# A Tryptophan, a Proline Loop and a Three-Helix Question

We begin with a tryptophan, the only one in the target chain shown here. It is broad, flat and greasy, and it sits exposed on a helix where a binder can reach it. The target is a DUF3037 domain-containing protein from Actinomycetes, and the binder is a small helical protein of 66 residues.

Target sequence: MTRDVYEYAVIRVVPKVERGELINAGVLLYCQPRDYLCARVGLDPVRLRALDPHADVDAVCRALEAYELACGERSGPLAGEPLGGRFRWLTAPRSTIVQTGPVHAGLTTDPDTELARLFDKLVRV

Starting binder: SERERLEREFKRVFGSFSEEDFERLLRLAEKYGAEEVLAVAELYSQQGHDSARKFADFLEERADRR

Backbone model:
């Protein structure tokens, strides 16, 4: 089986950017050889509220879901962008409550299975 | 109404905007899907871009590439 290079980033929640405390809440994965771009998100509101008791959970959820929608659109406003450019736009450094971490690379035979594995390893409590 | 809902959502993202720019956002939402446009608007504003006009320009430019 051919292993293909992929790139991923964690989508993280930083409720008070100046404190630098964070929780992982998603994974965003791009595999150019498979023409694959997808994100999977999941917020634990108990952990979020432990870091910031006043966190706006709905706002955080909306921002996380925006990553999923932006990745998966065939007919949305970004559908004309090459997936690599879309991935770079999504993973650009931001100093916002919801942001990505650094991009990492790996090898996989199946990017959809790898996304699920990374989500389970890095996000699921 | 759907128009009223979208006005609230775009105001949440961008604060204020002209009626002209709002009509552009409505046309984009009809063309590409309201939730899809709102998702990109959310992410666009997080990059420090808070102008509904510039967001509409951003999407319209990409529409021309199709």
């Amino acid at each position: 089986m051919t292993r293909d290079v992929y790139e991923y980033a964690v989508i993280r929640v930083v409720p008070k950017v100046e404190r630098g405390e964070l929780i992982n809440a998603g994974v965003l994965l791009y595999c150019q050889p498979r023409d694959y771009l997808c994100a999977r998100v999941g917020l634990d509101p108990v952990r979020l509220r432990a870091l910031d008791p006043h966190a706006d959970v709905d706002a955080v959820c909306r921002a996380l879901e925006a990553y999923e929608l932006a990745c998966g659109e065939r007919s949305g406003p970004l559908a004309g962008e090459p997936l690599g450019g879309r991935f770079r736009w999504l993973t650009a450094p931001r100093s916002t409550i919801v942001q990505t971490g650094p991009v990492h690379a790996g090898l996989t035979t199946d990017p959809d299975t790898e996304l699920a594995r990374l989500f389970d390893k890095l996000v699921r409590v | 109404s759907e128009r009223e809902r979208l006005e609230r959502e775009f105001k949440r993202v961008f604060g204020s905007f002209s009626e002209e720019d709002f009509e552009r956002l409505l046309r984009l939402a009809e063309k590409y899907g309201a939730e899809e446009v709102l998702a990109v608007a959310e992410l666009y504003s997080q990059q420090g871009h808070d102008s509904a006009r510039k967001f509409a320009d951003f999407l319209e430019e990409r529409a021309d590439r199709r």

Everything that follows, structures and outcomes alike, is computed by a model; it is plausible, but no experiment has checked it.

The tryptophan is W89. Beside it on the target lie the small helix residues A63 and A66, with Y67, L69 and the charged R62 close by. A loop running from E73 to E81 forms the other side of the site, with P77 prominent and E81 carrying a negative charge. The starting binder lays its helix 3 across this surface. There L43 touches A66, Y67 and W89, V40 touches P77, L78 and W89, and Q47 hydrogen-bonds to W89. From helix 2, Y32 reaches G76 and P77. From helix 4, F58 meets L78 and W89, while R62 and R65 form salt bridges with the target's E81.

Each round makes one or more substitutions in the best design so far, which we call the reference.

## Round 1: L43N

This substitution sits mid-helix 3. Predicted binding is much weaker, and the reference stays. The binder's L43 lies against the target's A66, Y67 and W89; with N43, the model no longer settles on a trustworthy placement. A likely reason is polarity: asparagine brings an amide to a largely greasy patch.

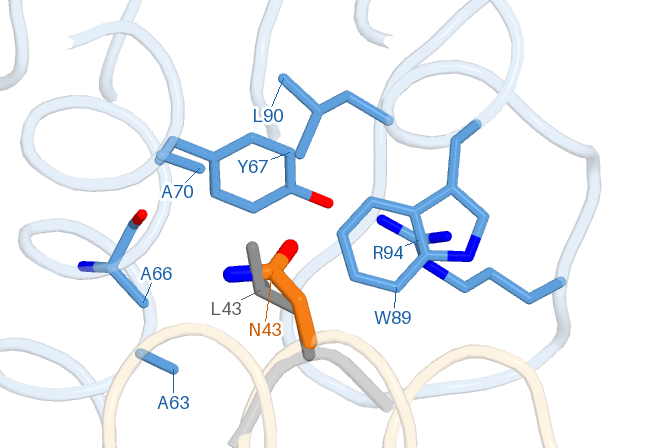
L43N in close-up, with the old side chain in gray, the new one in orange and target residues including A66, Y67 and W89 in blue. These views use one predicted model apiece and draw its polar contacts as dashes; the text goes by what most predictions agree on, which may be fewer bonds.

## Round 2: R12Y + E42K + L43Q + F58L

These substitutions touch helices 1, 3 and 4. The variant falls far behind in the prediction, so the reference is unchanged. Before, R12 sits near the target's like-charged R62, E42 lies on A66, L43 covers A66, Y67 and W89, and F58 meets L78 and W89. Afterwards no placement is reliable. Glutamine at 43 is again polar against a greasy patch, which may contribute, but four changes together cannot be separated.

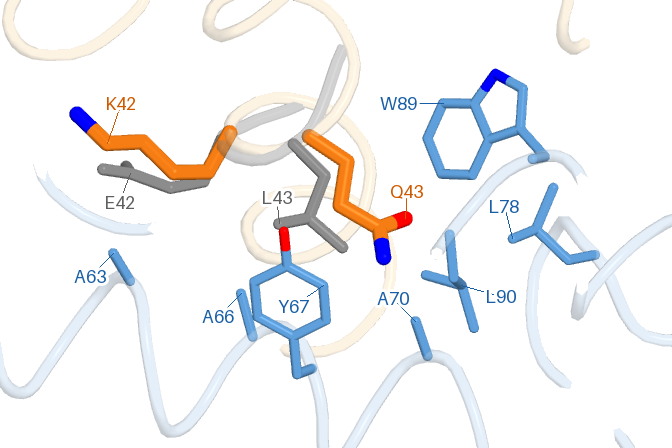
L43Q and E42K laid onto the earlier design's pose, near the target's A63, A66, Y67 and W89.

## Round 3: R12F + Y32F + Y44D

Here helices 1, 2 and 3 change together. Predicted affinity decreases sharply, and the reference holds. The binder's Y32 rests on G76 and P77, and its Y44 on W89; neither contact can be confirmed in the variant, whose placement is uncertain. Aspartate is small and charged, a doubtful partner for a tryptophan, yet the round does not show which substitution matters.

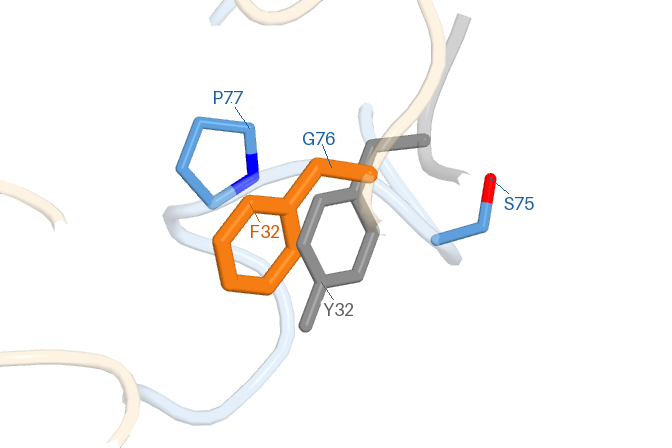
Y32F in close-up, beside the target's S75, G76 and P77.

## Round 4: E36R + V40L + H49F + E61R

Positions 36 and 40 are on helix 3, 49 is in a loop and 61 is on helix 4. The modelled interface deteriorates badly; we keep the reference. E36 touches the target's E73 and G76 despite the like charge at E73, and V40 touches P77, L78 and W89. H49 and E61 have no steady contact to lose. Arginine at 36 should ease the charge clash, so charge alone does not explain this result, and the model offers no dependable pose to consult.

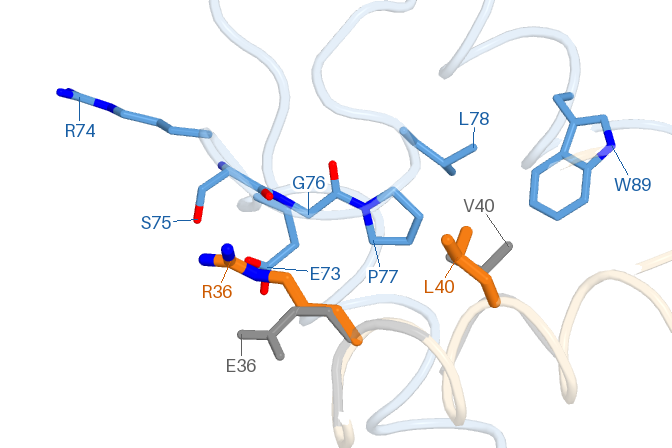
E36R and V40L laid onto the earlier design's pose, near the target's E73, G76, P77, L78 and W89.

## Round 5: E36D + E42P + Y44R + R66K

Three of these sit on helix 3, and the fourth in the binder's C-terminal loop. The variant comes out far behind in the prediction, and the reference remains. E36, E42 and Y44 start out against E73 and G76, A66, and W89 respectively, while R66 only grazes A79 and G80. None of the replacements has a confident position. Proline is a poor fit inside a helix, which may be part of the trouble, though the blame stays shared.

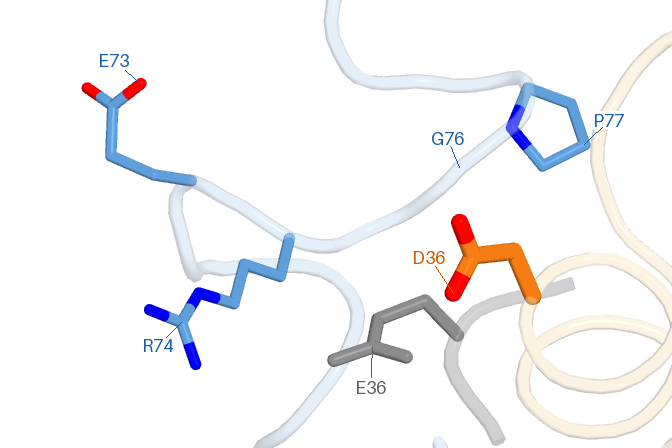
E36D in close-up, with the target's E73, R74, G76 and P77.

## Round 6: E42I

Position 42 is tested alone, on helix 3. Predicted binding is much stronger, and E42I becomes part of the new reference. Where E42 touches only the target's A66, I42 reaches both A63 and A66. Elsewhere the design gives up F58's contact with L78, and E36 is no longer close to E73. The probable reason is that a greasy side chain suits two alanines better than a charged one does.

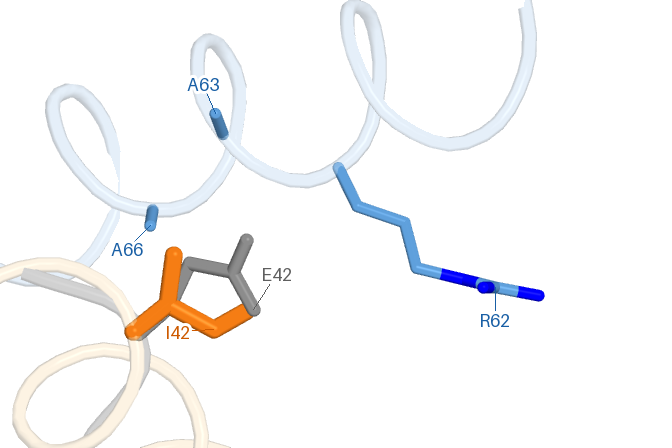
E42I in close-up, against the target's R62, A63 and A66.

## Round 7: E36A

This is a single substitution on helix 3. The modelled interface deteriorates markedly, so the reference stands. In the current reference, E36 lies against the target's L69, G76 and P77; A36 keeps only P77. Alanine is simply smaller and covers less, although the contacts do not tell us whether that accounts for the whole drop.

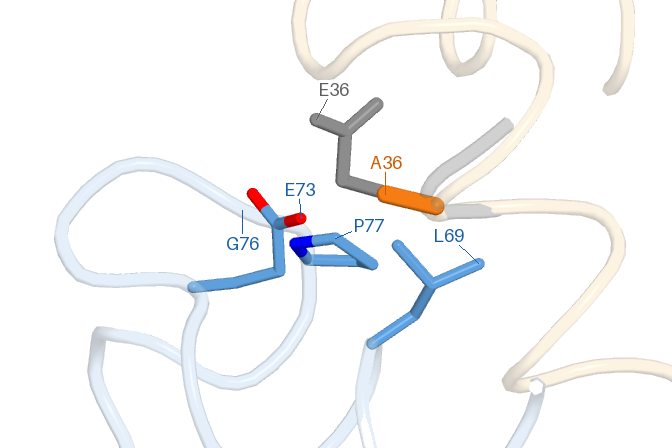
E36A in close-up, with the target's L69, E73, G76 and P77.

## Round 8: R66Q

The change is at the last residue of the binder, in a loop. Predicted affinity is essentially unchanged, and the reference is kept. Both R66 and Q66 rest against the target's G80. With the same contact before and after, the flat result is unsurprising.

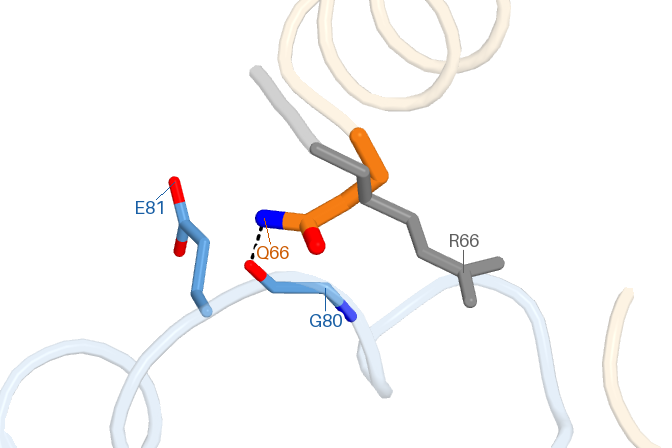
R66Q in close-up, near the target's G80 and E81.

## Round 9: E20R + E36D + I42E + D64E

Helices 2, 3 and 4 all change, and position 42 returns to its starting residue. Predicted binding is weaker, and the reference survives. E42 touches A66 but not A63, and D36 swaps contacts with L69, G76 and P77 for a spot near the like-charged E73. Positions 20 and 64 touch nothing steadily in either design. Bringing charge back to the alanine patch probably hurts, but D36 may share the cost.

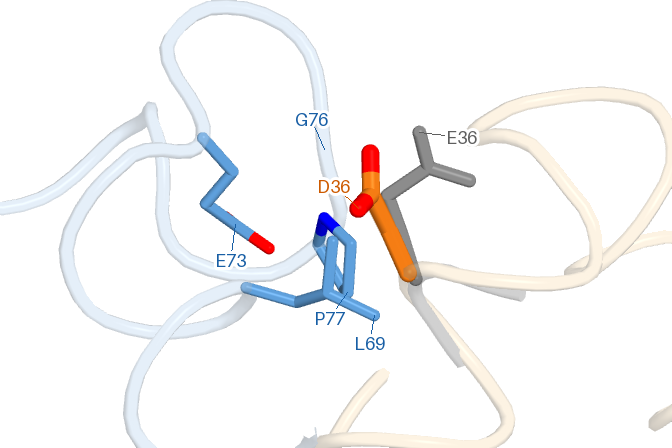
E36D in close-up, with the target's L69, E73, G76 and P77.

## Round 10: Y32W + Q46G + R62Q

These lie on helices 2, 3 and 4. The variant comes out ahead in the prediction, and all three substitutions enter the reference. W32 still covers the target's G76 and P77, as Y32 did. G46 only brushes R94, S95 and T96, and Q62 gives up the salt bridge with E81. L43's backbone gains a hydrogen bond to R94, while E36, V37 and V40 each lose a contact. A larger aromatic ring may suit the proline, but the gain belongs to the set, and the contact changes point both ways.

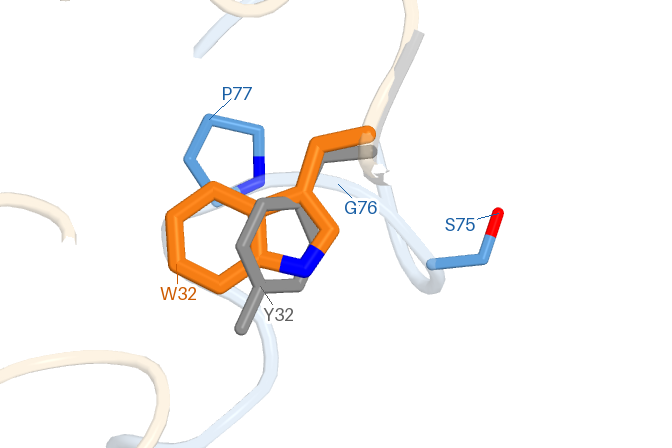
Y32W in close-up, beside the target's S75, G76 and P77.

## Round 11: L28Y

This lone substitution is on helix 2. Predicted affinity holds level, and the reference is not replaced. Neither L28 nor Y28 has a steady contact with the target. Small shifts appear elsewhere: L59 gains P77, E36 loses it, and Q47 drops its hydrogen bond to W89. A position away from the interface plausibly has little direct influence.

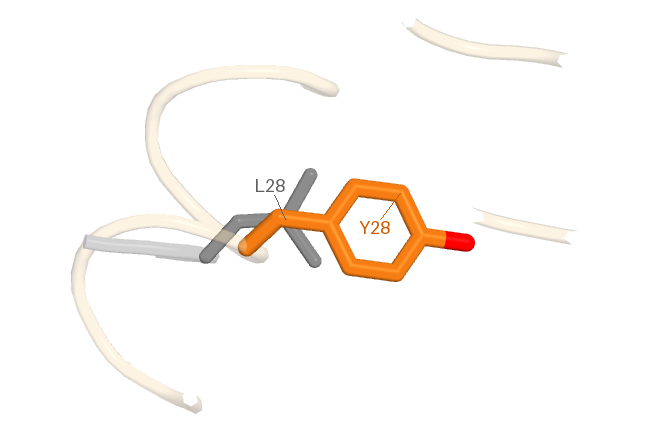
L28Y in close-up, with no target residue near enough to be drawn.

## Round 12: E9K + V40R + L43Y + R65K

Helices 1, 3 and 4 are altered. Predicted binding is far weaker, so the reference continues. V40 sits on the target's P77 and L78, L43 on A66, Y67 and W89, and R65 pairs with E81, while E9 makes only slight contact with R62. The variant has no pose firm enough to show what replaces these. A charged arginine facing P77 and L78 looks unfavorable, though it is one suspect among four.

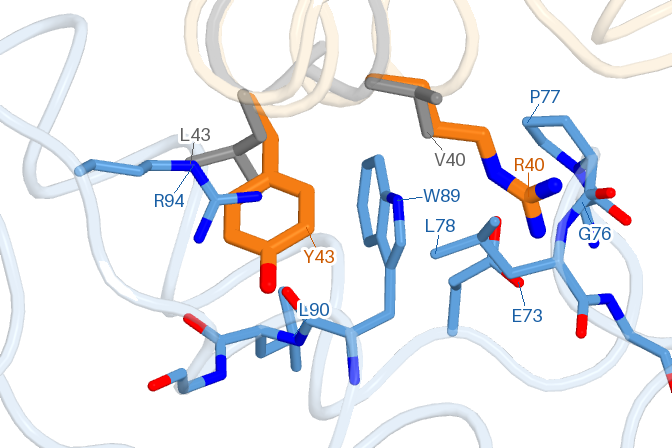
L43Y and V40R laid onto the earlier design's pose, near the target's P77, L78, W89 and R94.

## Round 13: E9R + A39K + V40K

One change is on helix 1 and two are neighbors on helix 3. The modelled interface deteriorates severely, and the reference is retained. A39 nestles against the target's A66 and L69, V40 against P77 and L78; the variant's placement is too uncertain to trace either. Two lysines put long, charged chains where small, greasy ones sat, a likely but unisolated cause.

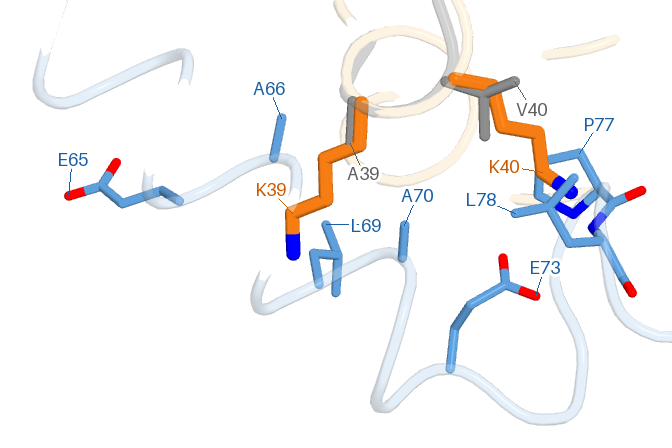
V40K and A39K laid onto the earlier design's pose, near the target's A66, L69, P77 and L78.

## Round 14: E36W

Position 36 on helix 3 is changed alone once more. The variant lands far behind in the prediction; the reference stays put. W36 actually touches more of the target than E36 does: E73, G76, P77 and L78, in place of L69 and P77. Meanwhile I42 loses R62, and Q47 loses its hydrogen bond to W89. The bulky ring may disturb its neighbors, but these contacts do not fully explain so large a drop.

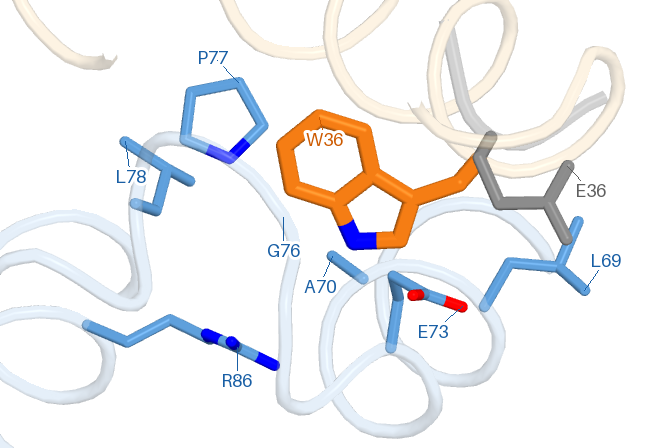
E36W in close-up, with the target's L69, E73, G76, P77 and L78.

## Round 15: E35N + L43F + Q62E

Two substitutions are on helix 3 and one on helix 4. Predicted affinity decreases heavily, leaving the reference in place. L43 carries the main contacts here, to A66, Y67 and W89, plus its backbone hydrogen bond to R94; E35 and Q62 are only marginal. No reliable pose emerges. Phenylalanine is greasy, so polarity cannot be the objection at 43; its size might be, but the other two changes cloud the matter.

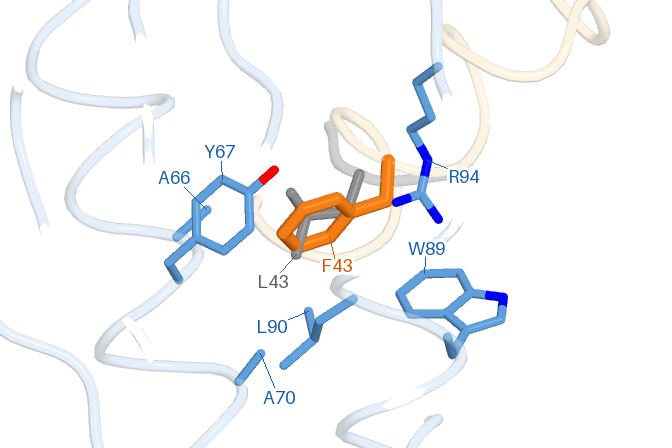
L43F in close-up, among the target's A66, Y67, W89 and R94.

## Round 16: E35R + Y44K + G46A + Q47F

All four sit on helix 3. Predicted binding is much weaker, and the reference carries on. Locally, contact grows: R35 meets L69, K44 meets W89, and F47 touches Y67, W89 and R94. The costs are Q47's hydrogen bond to W89, L43's backbone hydrogen bond to R94 and F58's contact with W89. Losing polar partners may matter, since phenylalanine's side chain cannot hydrogen-bond as glutamine's can.

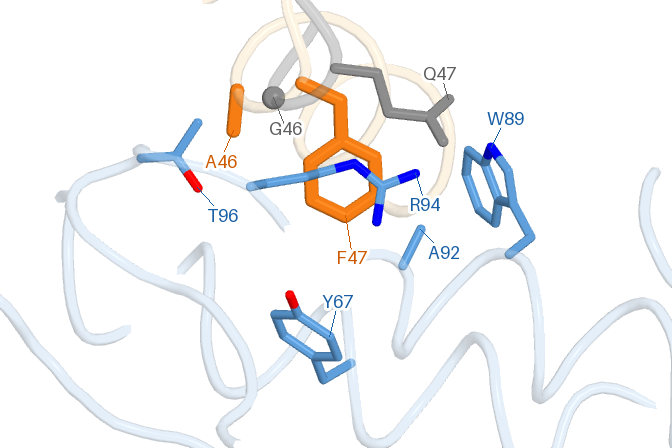
Q47F and G46A in close-up, near the target's Y67, W89, R94 and T96.

## Round 17: E7R + E20R + D64R + R66Q

These changes fall on helices 1, 2 and 4 and in the terminal loop. The modelled interface improves, and all four substitutions join the reference. R7, R20 and R64 touch the target no more than their predecessors do. R66's side chain hydrogen-bonds to the backbone of S75 and G76; Q66's does so to G76 and P77, and also rests on G80. E36 loses P77. The contacts offer no clear reason for the gain, which belongs to the group.

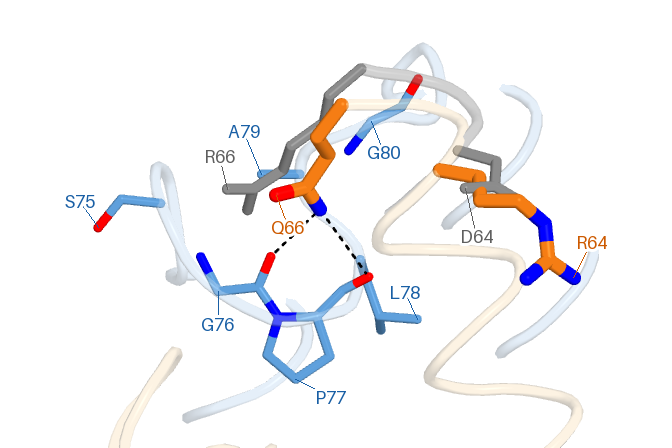
R66Q and D64R in close-up, near the target's S75, G76, P77 and G80.

## Round 18: R12S + V40M + F58V

Helices 1, 3 and 4 change once more. The variant trails far behind in the prediction, and the reference is not displaced. M40 adds W89 to P77 and L78, and E36 gains a hydrogen bond to S75. Against that, V58 no longer reaches W89, Y44 loses W89, I42 loses A66, and L43's backbone loses R94. Valine is smaller than phenylalanine and has no ring, which may leave the tryptophan less covered.

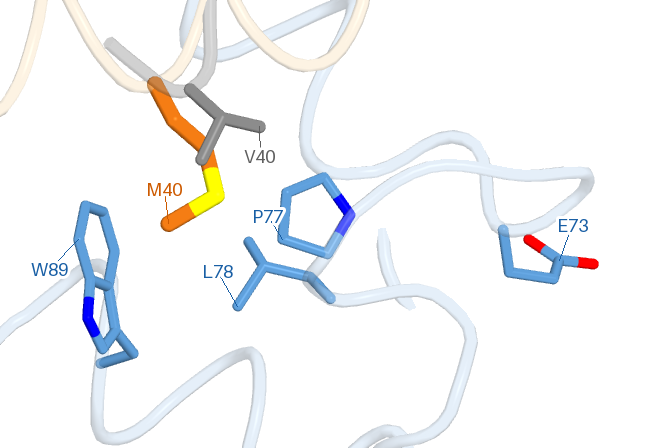
V40M in close-up, with the target's E73, P77, L78 and W89.

## The final design

The reference after round 17 is the overall best, and its predicted binding is much stronger than the starting design's.

Final binder: SERERLRREFKRVFGSFSERDFERLLRLAEKWGAEEVLAVAILYSGQGHDSARKFADFLEEQARRQ

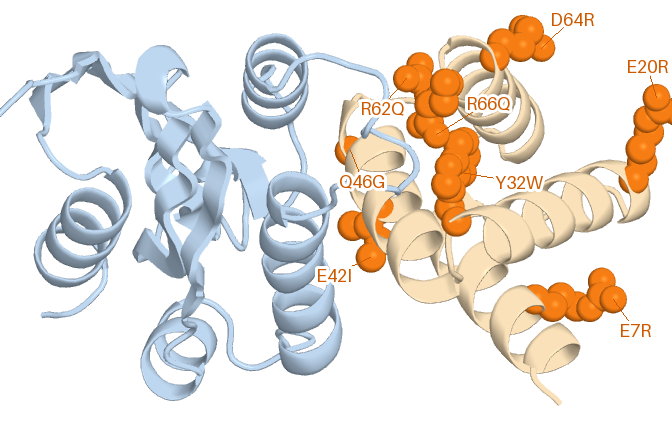
The whole final complex, target in pale blue and binder in pale orange, with side chains that differ from the start shown as orange spheres.

## What this target wants from a binder

The predictions favor a greasy helix 3 laid against the target's alanines and W89. Position 42 is the clearest lesson: isoleucine, tested alone, is much better than glutamate against A63 and A66. Position 43 favors leucine. Asparagine fails there alone, while glutamine, tyrosine and phenylalanine fail only in company. Small, greasy residues at 39 and 40 fit the surface around L69, P77 and L78, and charged replacements are best avoided, though none is tested singly.

Around W89, the final design keeps Y44, Q47 and F58; every group that changes one of them loses, without proving which change is at fault. Near the loop, an aromatic residue at 32 suits G76 and P77, with tryptophan promising but not isolated. R65 keeps the salt bridge to E81, and Q66 reaches the loop's backbone, though R66Q alone makes no difference.

Position 36 calls for caution. Alanine and tryptophan both fail there alone, so glutamate is worth keeping, even though its contacts do not explain why. More contact is not automatically better. The added arginines at 7, 20 and 64 come with a gain, but their separate worth remains unknown.